Designing an antibody Fv against a Glutamicibacter helicase-associated domain protein

The most distinctive residue of this site was a loop arginine, which the starting antibody met with two aromatic rings, a glutamate and a backbone hydrogen bond. It belonged to the target, a helicase-associated domain-containing protein from Glutamicibacter, possibly represented here by a single domain. All structures and binding outcomes below were computed, not measured.

Target sequence: MTGWHVSRHPEWDMMYAAGLTVREIADRCHQIVATVHLHLQVREKYSPGLRATHEAALARRDPDRPTTSWRRRLDEVLTFHAINQRLPSSQGEVQERSLAQWVASQRTAYQQGKMAAAKIILLDQLPN

Starting Fv: VH: QVQLQESGAEVMKPGASVKISCKATGYSIWFRFLEWVKQRPGHGLEWIGEIIAGVSYAYYNEKFKGKATFTADTSSNTAYMQLSSLTSEDSAVYYCARFETVPDYWGQGTTLTVSS VL: DIELTQSPATLSVTPGDSVSLSCRASQSITNSLHWYQQKSHESPRLLIKYASTRFSGIPSRFSGSGSGTDFTLSINSVETEDFGMYFCQQNNGNQFTFGGGTKLEIK

Structure prediction before any mutation:
Amino acid sequence: MTGWHVSRHPEWDMMYAAGLTVREIADRCHQIVATVHLHLQVREKYSPGLRATHEAALARRDPDRPTTSWRRRLDEVLTFHAINQRLPSSQGEVQERSLAQWVASQRTAYQQGKMAAAKIILLDQLPN
Amino acid sequence: QVQLQESGAEVMKPGASVKISCKATGYSIWFRFLEWVKQRPGHGLEWIGEIIAGVSYAYYNEKFKGKATFTADTSSNTAYMQLSSLTSEDSAVYYCARFETVPDYWGQGTTLTVSS
Amino acid sequence: DIELTQSPATLSVTPGDSVSLSCRASQSITNSLHWYQQKSHESPRLLIKYASTRFSGIPSRFSGSGSGTDFTLSINSVETEDFGMYFCQQNNGNQFTFGGGTKLEIK
């Protein structure tokens, strides 16, 4: 076997070429995001057209650009997590409950296939 | 410490293309938008657009579509802007900046001179 | 696009003076207005984000106010290192835009 030149996960490569993000692949395959990310970084090195194929497929999905307001909400959640070492809970104070509701709505949009790819990548900063 | 290091000054002829780099340290370009801004005397600051490396897709100010092309290399944590079909109107200082909730940390700028 | 109009174009002052710089948006941008300083041959430096929040490391003599369409950057007791250009920037709309700038210069 030629180690680096042969993909150990050709199904991940196919999903990536089809425009799926690293998180989407990790979720479908029950893998850690970091593991899928590392694999694809190596695959891009040994398969020069893979990144371009992914980019073209991703561009055909939903080019919707996250609004600044949406980005601020995510930053609030990330700040909460950095301070408290946990995600916002629906059992907290009003502001914390608002953040928890926002996170829940993003998960719903993701599971329904309604989430723009840029939002999926940005949300990968959060723990599961 | 967040730092953005741009490539050095360029002198180019009309009709050529140039590629400006922006290397980030202190954070990952995978999870953050990176902004590109043009500054020309008499025209102030103009937003060219932004890229997030994780999505592999760029968003351009309509004025710069066809002029600017953004790419990124996550393994070197470096963003790139290519300017095509250069004219004297492209002579400017070009900045990259990290976006968190606003463009907060800026590169030192790349001076481009297009001499006819 | 949302236009930002800064006034005055130039302010000539003596160190120690207190000044106010104006930025007006062509439509409401809520509080999504940010202020930058740019000294000669330097990159922009973020001073104030979201109308009134000082960025890390910015002296307290800088303050911002306003919402909607009318915004003000105030510098209480101008110091010699404060001379230079000041820009407002908005990111409420589809595209980010900048004001034309106010030059703060020594009288």

Numbering is sequential along each chain. Binder residues are marked VH or VL, and unmarked residues are the target's. The loop arginine was R65, and VH E50 formed salt bridges with both it and R71.

Candidate 1. VH I52L/E100L/P103M with VL N91D was predicted to bind better than the start. In CDR-H3, VH E100 had held a negative charge near the target's D75, whereas leucine packed against it, presumably relieving repulsion. In CDR-H2, VH L52 kept the contact with L122 and added A118 and I121. Neither residue at VH 103 made steady contact, and VL D91 engaged T68 as the asparagine had. No substitution could be credited alone, and all four entered the incumbent, the best design so far.

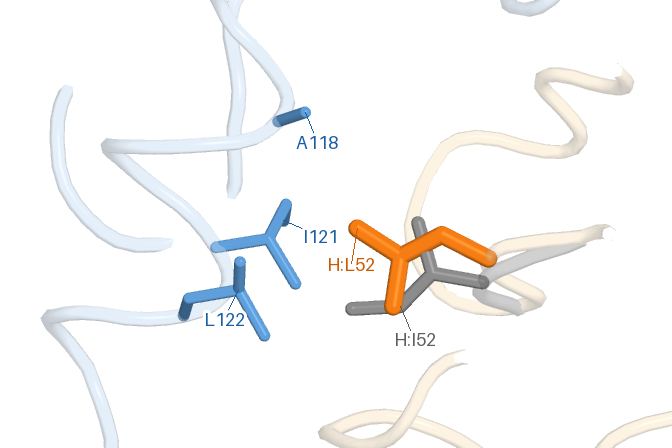
VH I52L is shown with the old side chain in gray, the new one in orange and target residues A118, I121 and L122 in blue. Only one of the repeated predictions is pictured each time, with dashes for its possible hydrogen bonds; the text goes by what most predictions agree on, which may be fewer bonds.

Candidate 2. VL F96I, in CDR-L3, reduced predicted binding and was dropped. The phenylalanine had rested against T68, which the smaller isoleucine apparently could not reach. New VH contacts with R71, L74 and Q125 did not compensate.

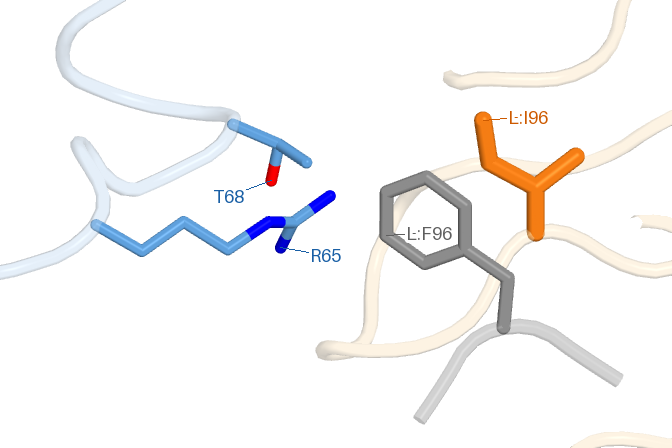
VL F96I appears beside target residues R65 and T68.

Candidate 3. With VL N92S, also in CDR-L3, predicted binding was essentially unchanged. Neither side chain touched the target consistently in this pose, and the incumbent stayed.

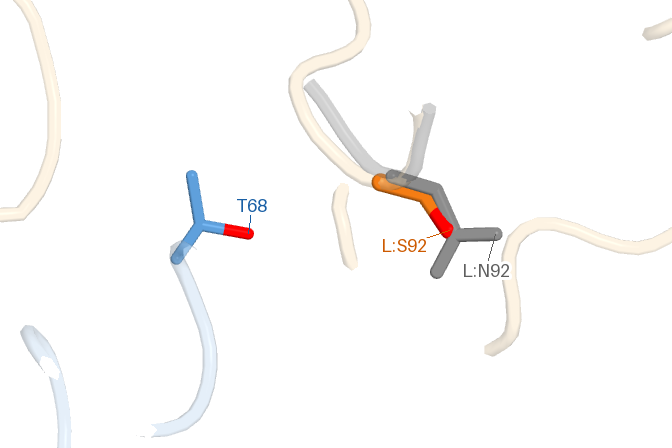
VL N92S is drawn with the target's T68.

Candidate 4. VH E35D/S56T/Y57D/T101Y was predicted to bind about as well as the incumbent and was not kept. In CDR-H2, VH 56 and 57 let go of E55 and P63, and VH V55 lost I121. VH 35 gave up a marginal contact with R71, while VH Y101 kept D75 but lost R72. The contacts did not explain why these losses were tolerated.

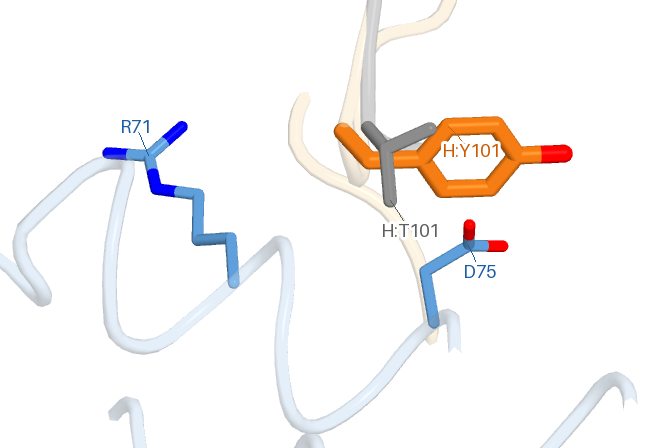
VH T101Y is shown near target residues R71 and D75, with the old binder laid onto the new pose.

Candidate 5. VL N31D, in CDR-L1, was favored by the calculation. The asparagine had only grazed R72, but the aspartate formed a salt bridge with it. Adding a complementary charge with almost no change in shape probably explained the gain, and the substitution was carried forward.

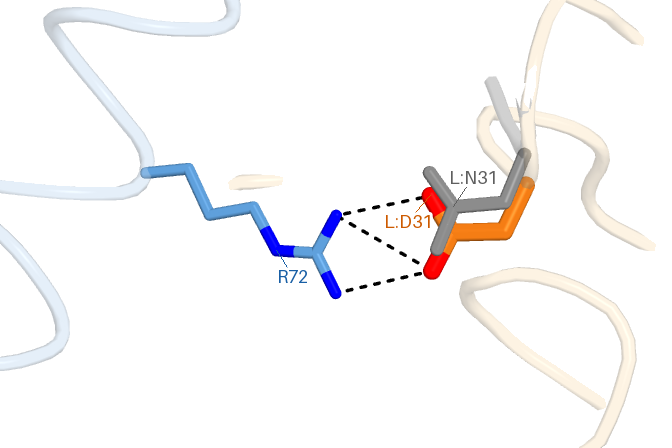
VL N31D is shown next to the target's R72.

Candidate 6. VH F33P/A53L/L100S with VL D31K was predicted to bind far worse. The lysine removed the salt bridge to R72, and VH P33, in CDR-H1, touched L122 instead of P66 and R71. VH S100 traded packing on D75 for a backbone hydrogen bond to Q125, and VH L53 merely brushed R51. The pose shifted, costing VH F31 its contact with D124 and its backbone bond to Q125. The causes could not be separated, and the incumbent stood.

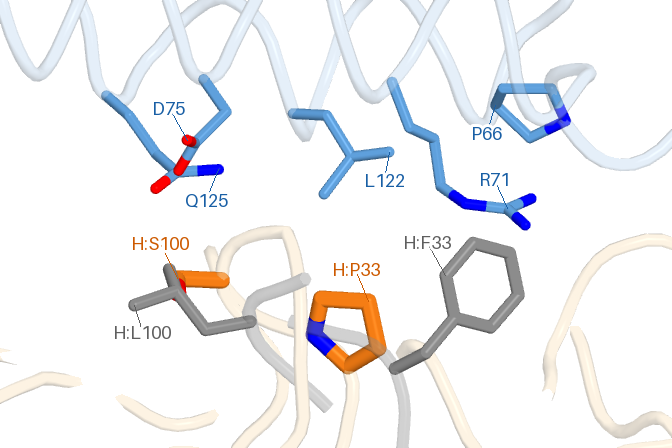
VH F33P/L100S is drawn among target residues P66, R71, D75, L122 and Q125.

Candidate 7. VH F33I/A53G/F99W/L100R was expected to hurt binding and was set aside. VH I33 kept R71 and gained L122 but lost P66, while VH V55 lost A118. VH W99 still lay against R71, and VH 53 remained out of contact. VH R100 formed a salt bridge with D75, so a new charge pair was not enough to rescue this combination.

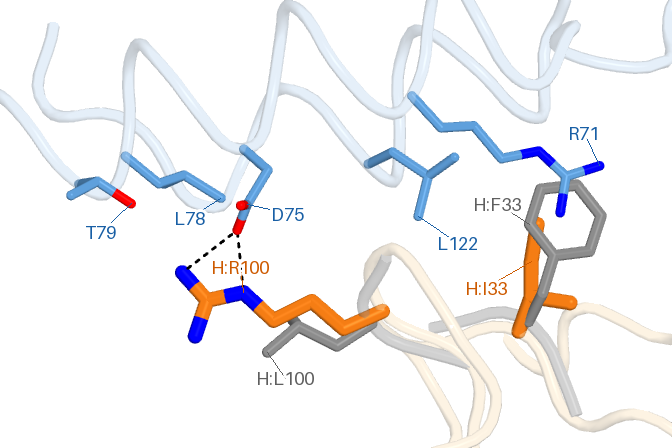
VH F33I/L100R appears with target residues including R71, D75 and L122, with the old binder overlaid on the new pose.

Candidate 8. VH T101S, in CDR-H3, was predicted to stabilize the complex and joined the incumbent. Serine preserved the packing against R72 and D75 and added a hydrogen bond to D75. Losing the methyl group may have let the hydroxyl turn toward the carboxylate. VH Y57 also picked up a contact with A59.

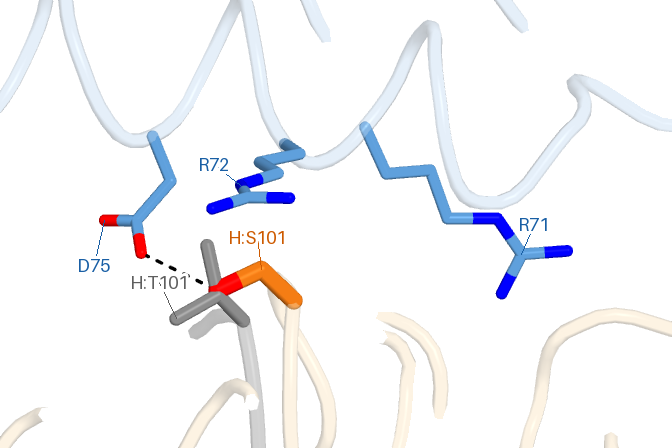
VH T101S is shown with target residues R71, R72 and D75.

Candidate 9. The calculation disfavored VH Y59N, in CDR-H2. Asparagine still touched R65 but lost the tyrosine's hydrogen bond to the P63 backbone, probably for lack of reach. Contacts from VH Y57 to A59 and VH F99 to T68 also disappeared. The tyrosine was retained.

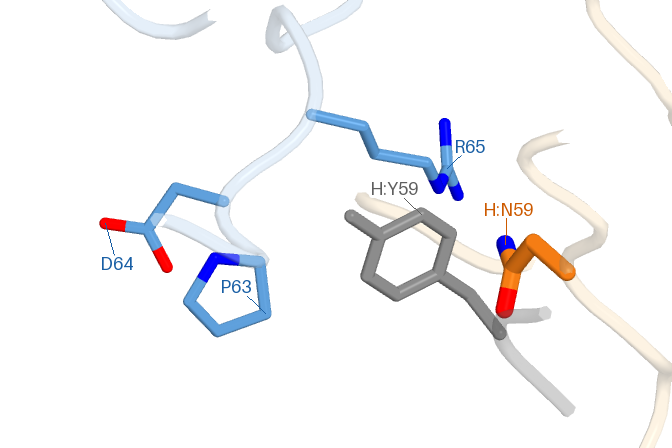
VH Y59N appears alongside target residues P63, D64 and R65.

Candidate 10. VL Y50F, in CDR-L2, left predicted binding about the same and was not adopted. Both rings lay against R72, suggesting that the hydroxyl contributed little.

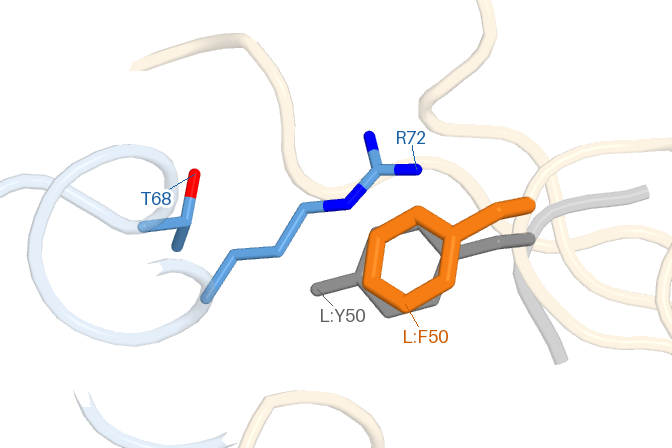
VL Y50F is drawn with target residues T68 and R72.

Candidate 11. VH W30R, in CDR-H1, improved predicted binding and was kept. The local contact did not explain this, since tryptophan had packed against I121 and arginine hardly reached it. The pose shifted, however: VH Y57 gained packing and a hydrogen bond with R65, and VL S28 met M14, while CDR-H2 lost contacts with R51, E55 and L58. The benefit may have come from this repositioning.

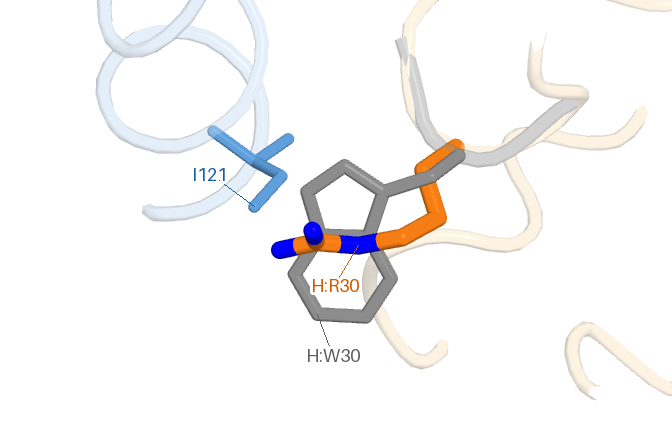
VH W30R is shown near the target's I121, with the old binder laid onto the new pose.

Candidate 12. VH R30Y/F99P with VL S32G/N94S was predicted to destabilize the complex. VH Y30 gained packing against V22, H37 and I121 as the pose moved again. However, VH P99 only skimmed R71, where phenylalanine had covered both T68 and R71. VL G32 lost the serine's hydrogen bond to R28, and VH Y57 lost its bond to R65, although VL S94 kept its backbone bond there. None of the four was retained.

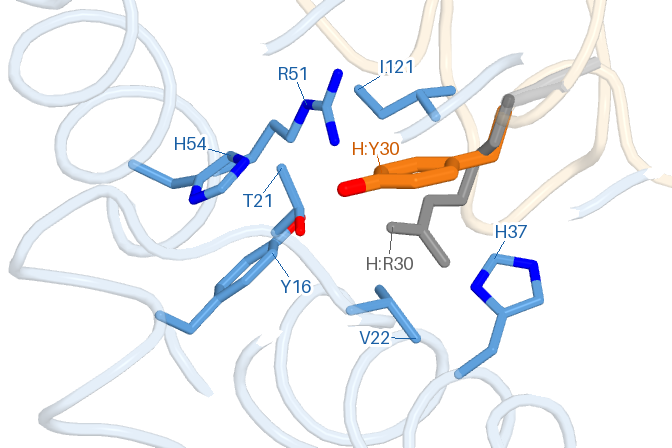
VH R30Y appears with target residues including V22, H37 and I121, with the old binder overlaid on the new pose.

Candidate 13. VH F33K greatly reduced predicted binding and was discarded. The phenylalanine had contacted P66, R71 and L122. Lysine would remove that broad ring and could bring a positive charge near R71, but the variant could not be placed reliably, so this explanation remained tentative.

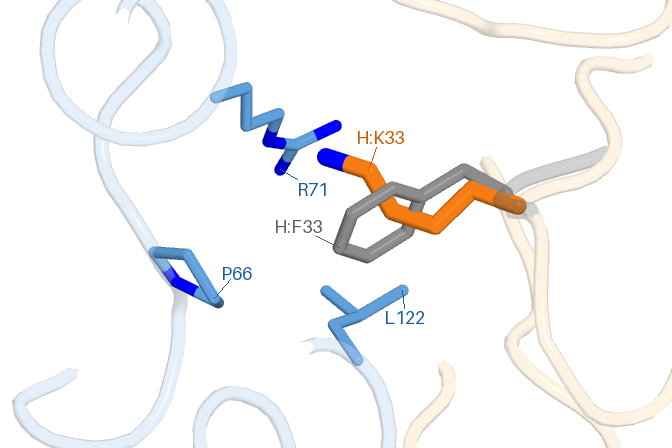
VH F33K is laid onto the earlier design's pose beside target residues P66, R71 and L122.

Candidate 14. VH Y57T/L100G with VL I29V/N94T was predicted to bind worse, leaving the incumbent in place. VH T57 lost both packing and hydrogen bonding with R65, and VH G100 made only glancing contact with R71 and D75. These losses plausibly outweighed a new backbone hydrogen bond from VL V29 to R28. VL T94 preserved the backbone bond to R65.

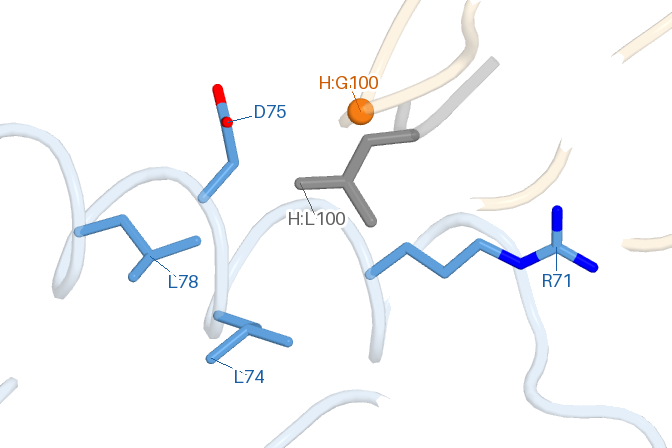
VH L100G is shown with target residues R71, L74, D75 and L78.

The best design overall was candidate 11, carrying VH W30R/I52L/E100L/T101S/P103M and VL N31D/N91D. It was predicted to bind far better than the start, with a confidently modelled interface.

Final Fv: VH: QVQLQESGAEVMKPGASVKISCKATGYSIRFRFLEWVKQRPGHGLEWIGEILAGVSYAYYNEKFKGKATFTADTSSNTAYMQLSSLTSEDSAVYYCARFLSVMDYWGQGTTLTVSS VL: DIELTQSPATLSVTPGDSVSLSCRASQSITDSLHWYQQKSHESPRLLIKYASTRFSGIPSRFSGSGSGTDFTLSINSVETEDFGMYFCQQDNGNQFTFGGGTKLEIK

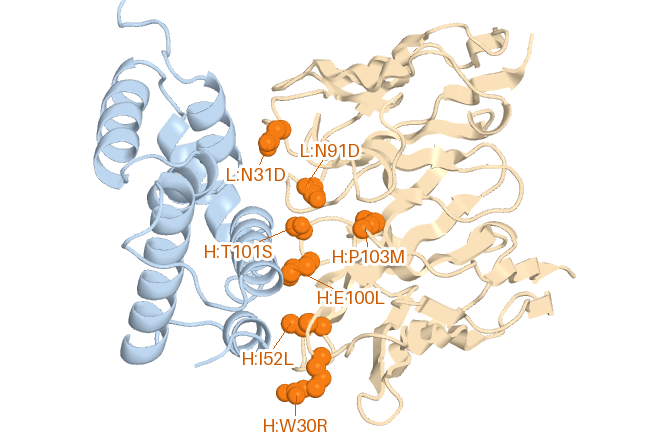
The whole final complex is shown with the target in pale blue, the binder in pale orange and the side chains that differ from the start as orange spheres.

Against this target, the predictions favored meeting arginines with acids and aromatic rings. VH E50 paired with R65 and R71, and VL D31 with R72. Rings at VH 33, 57, 59 and 99 and VL 50 and 96 covered those arginines and T68, with single substitutions supporting VH F33, VH Y59 and VL F96. At D75, the calculation preferred a small hydroxyl side chain at VH 101 and, less certainly, leucine at VH 100. Aliphatic VH L52 and V55 covered the patch around A118 and I121, while VH F31 and R32 held Q125. Arginine was favored over tryptophan at VH 30, in a pose where polar VL T30, S32 and N92 bonded to R28. The predictions argued against removing the interface rings, above all for lysine at VH 33, and against giving up the acid at VL 31.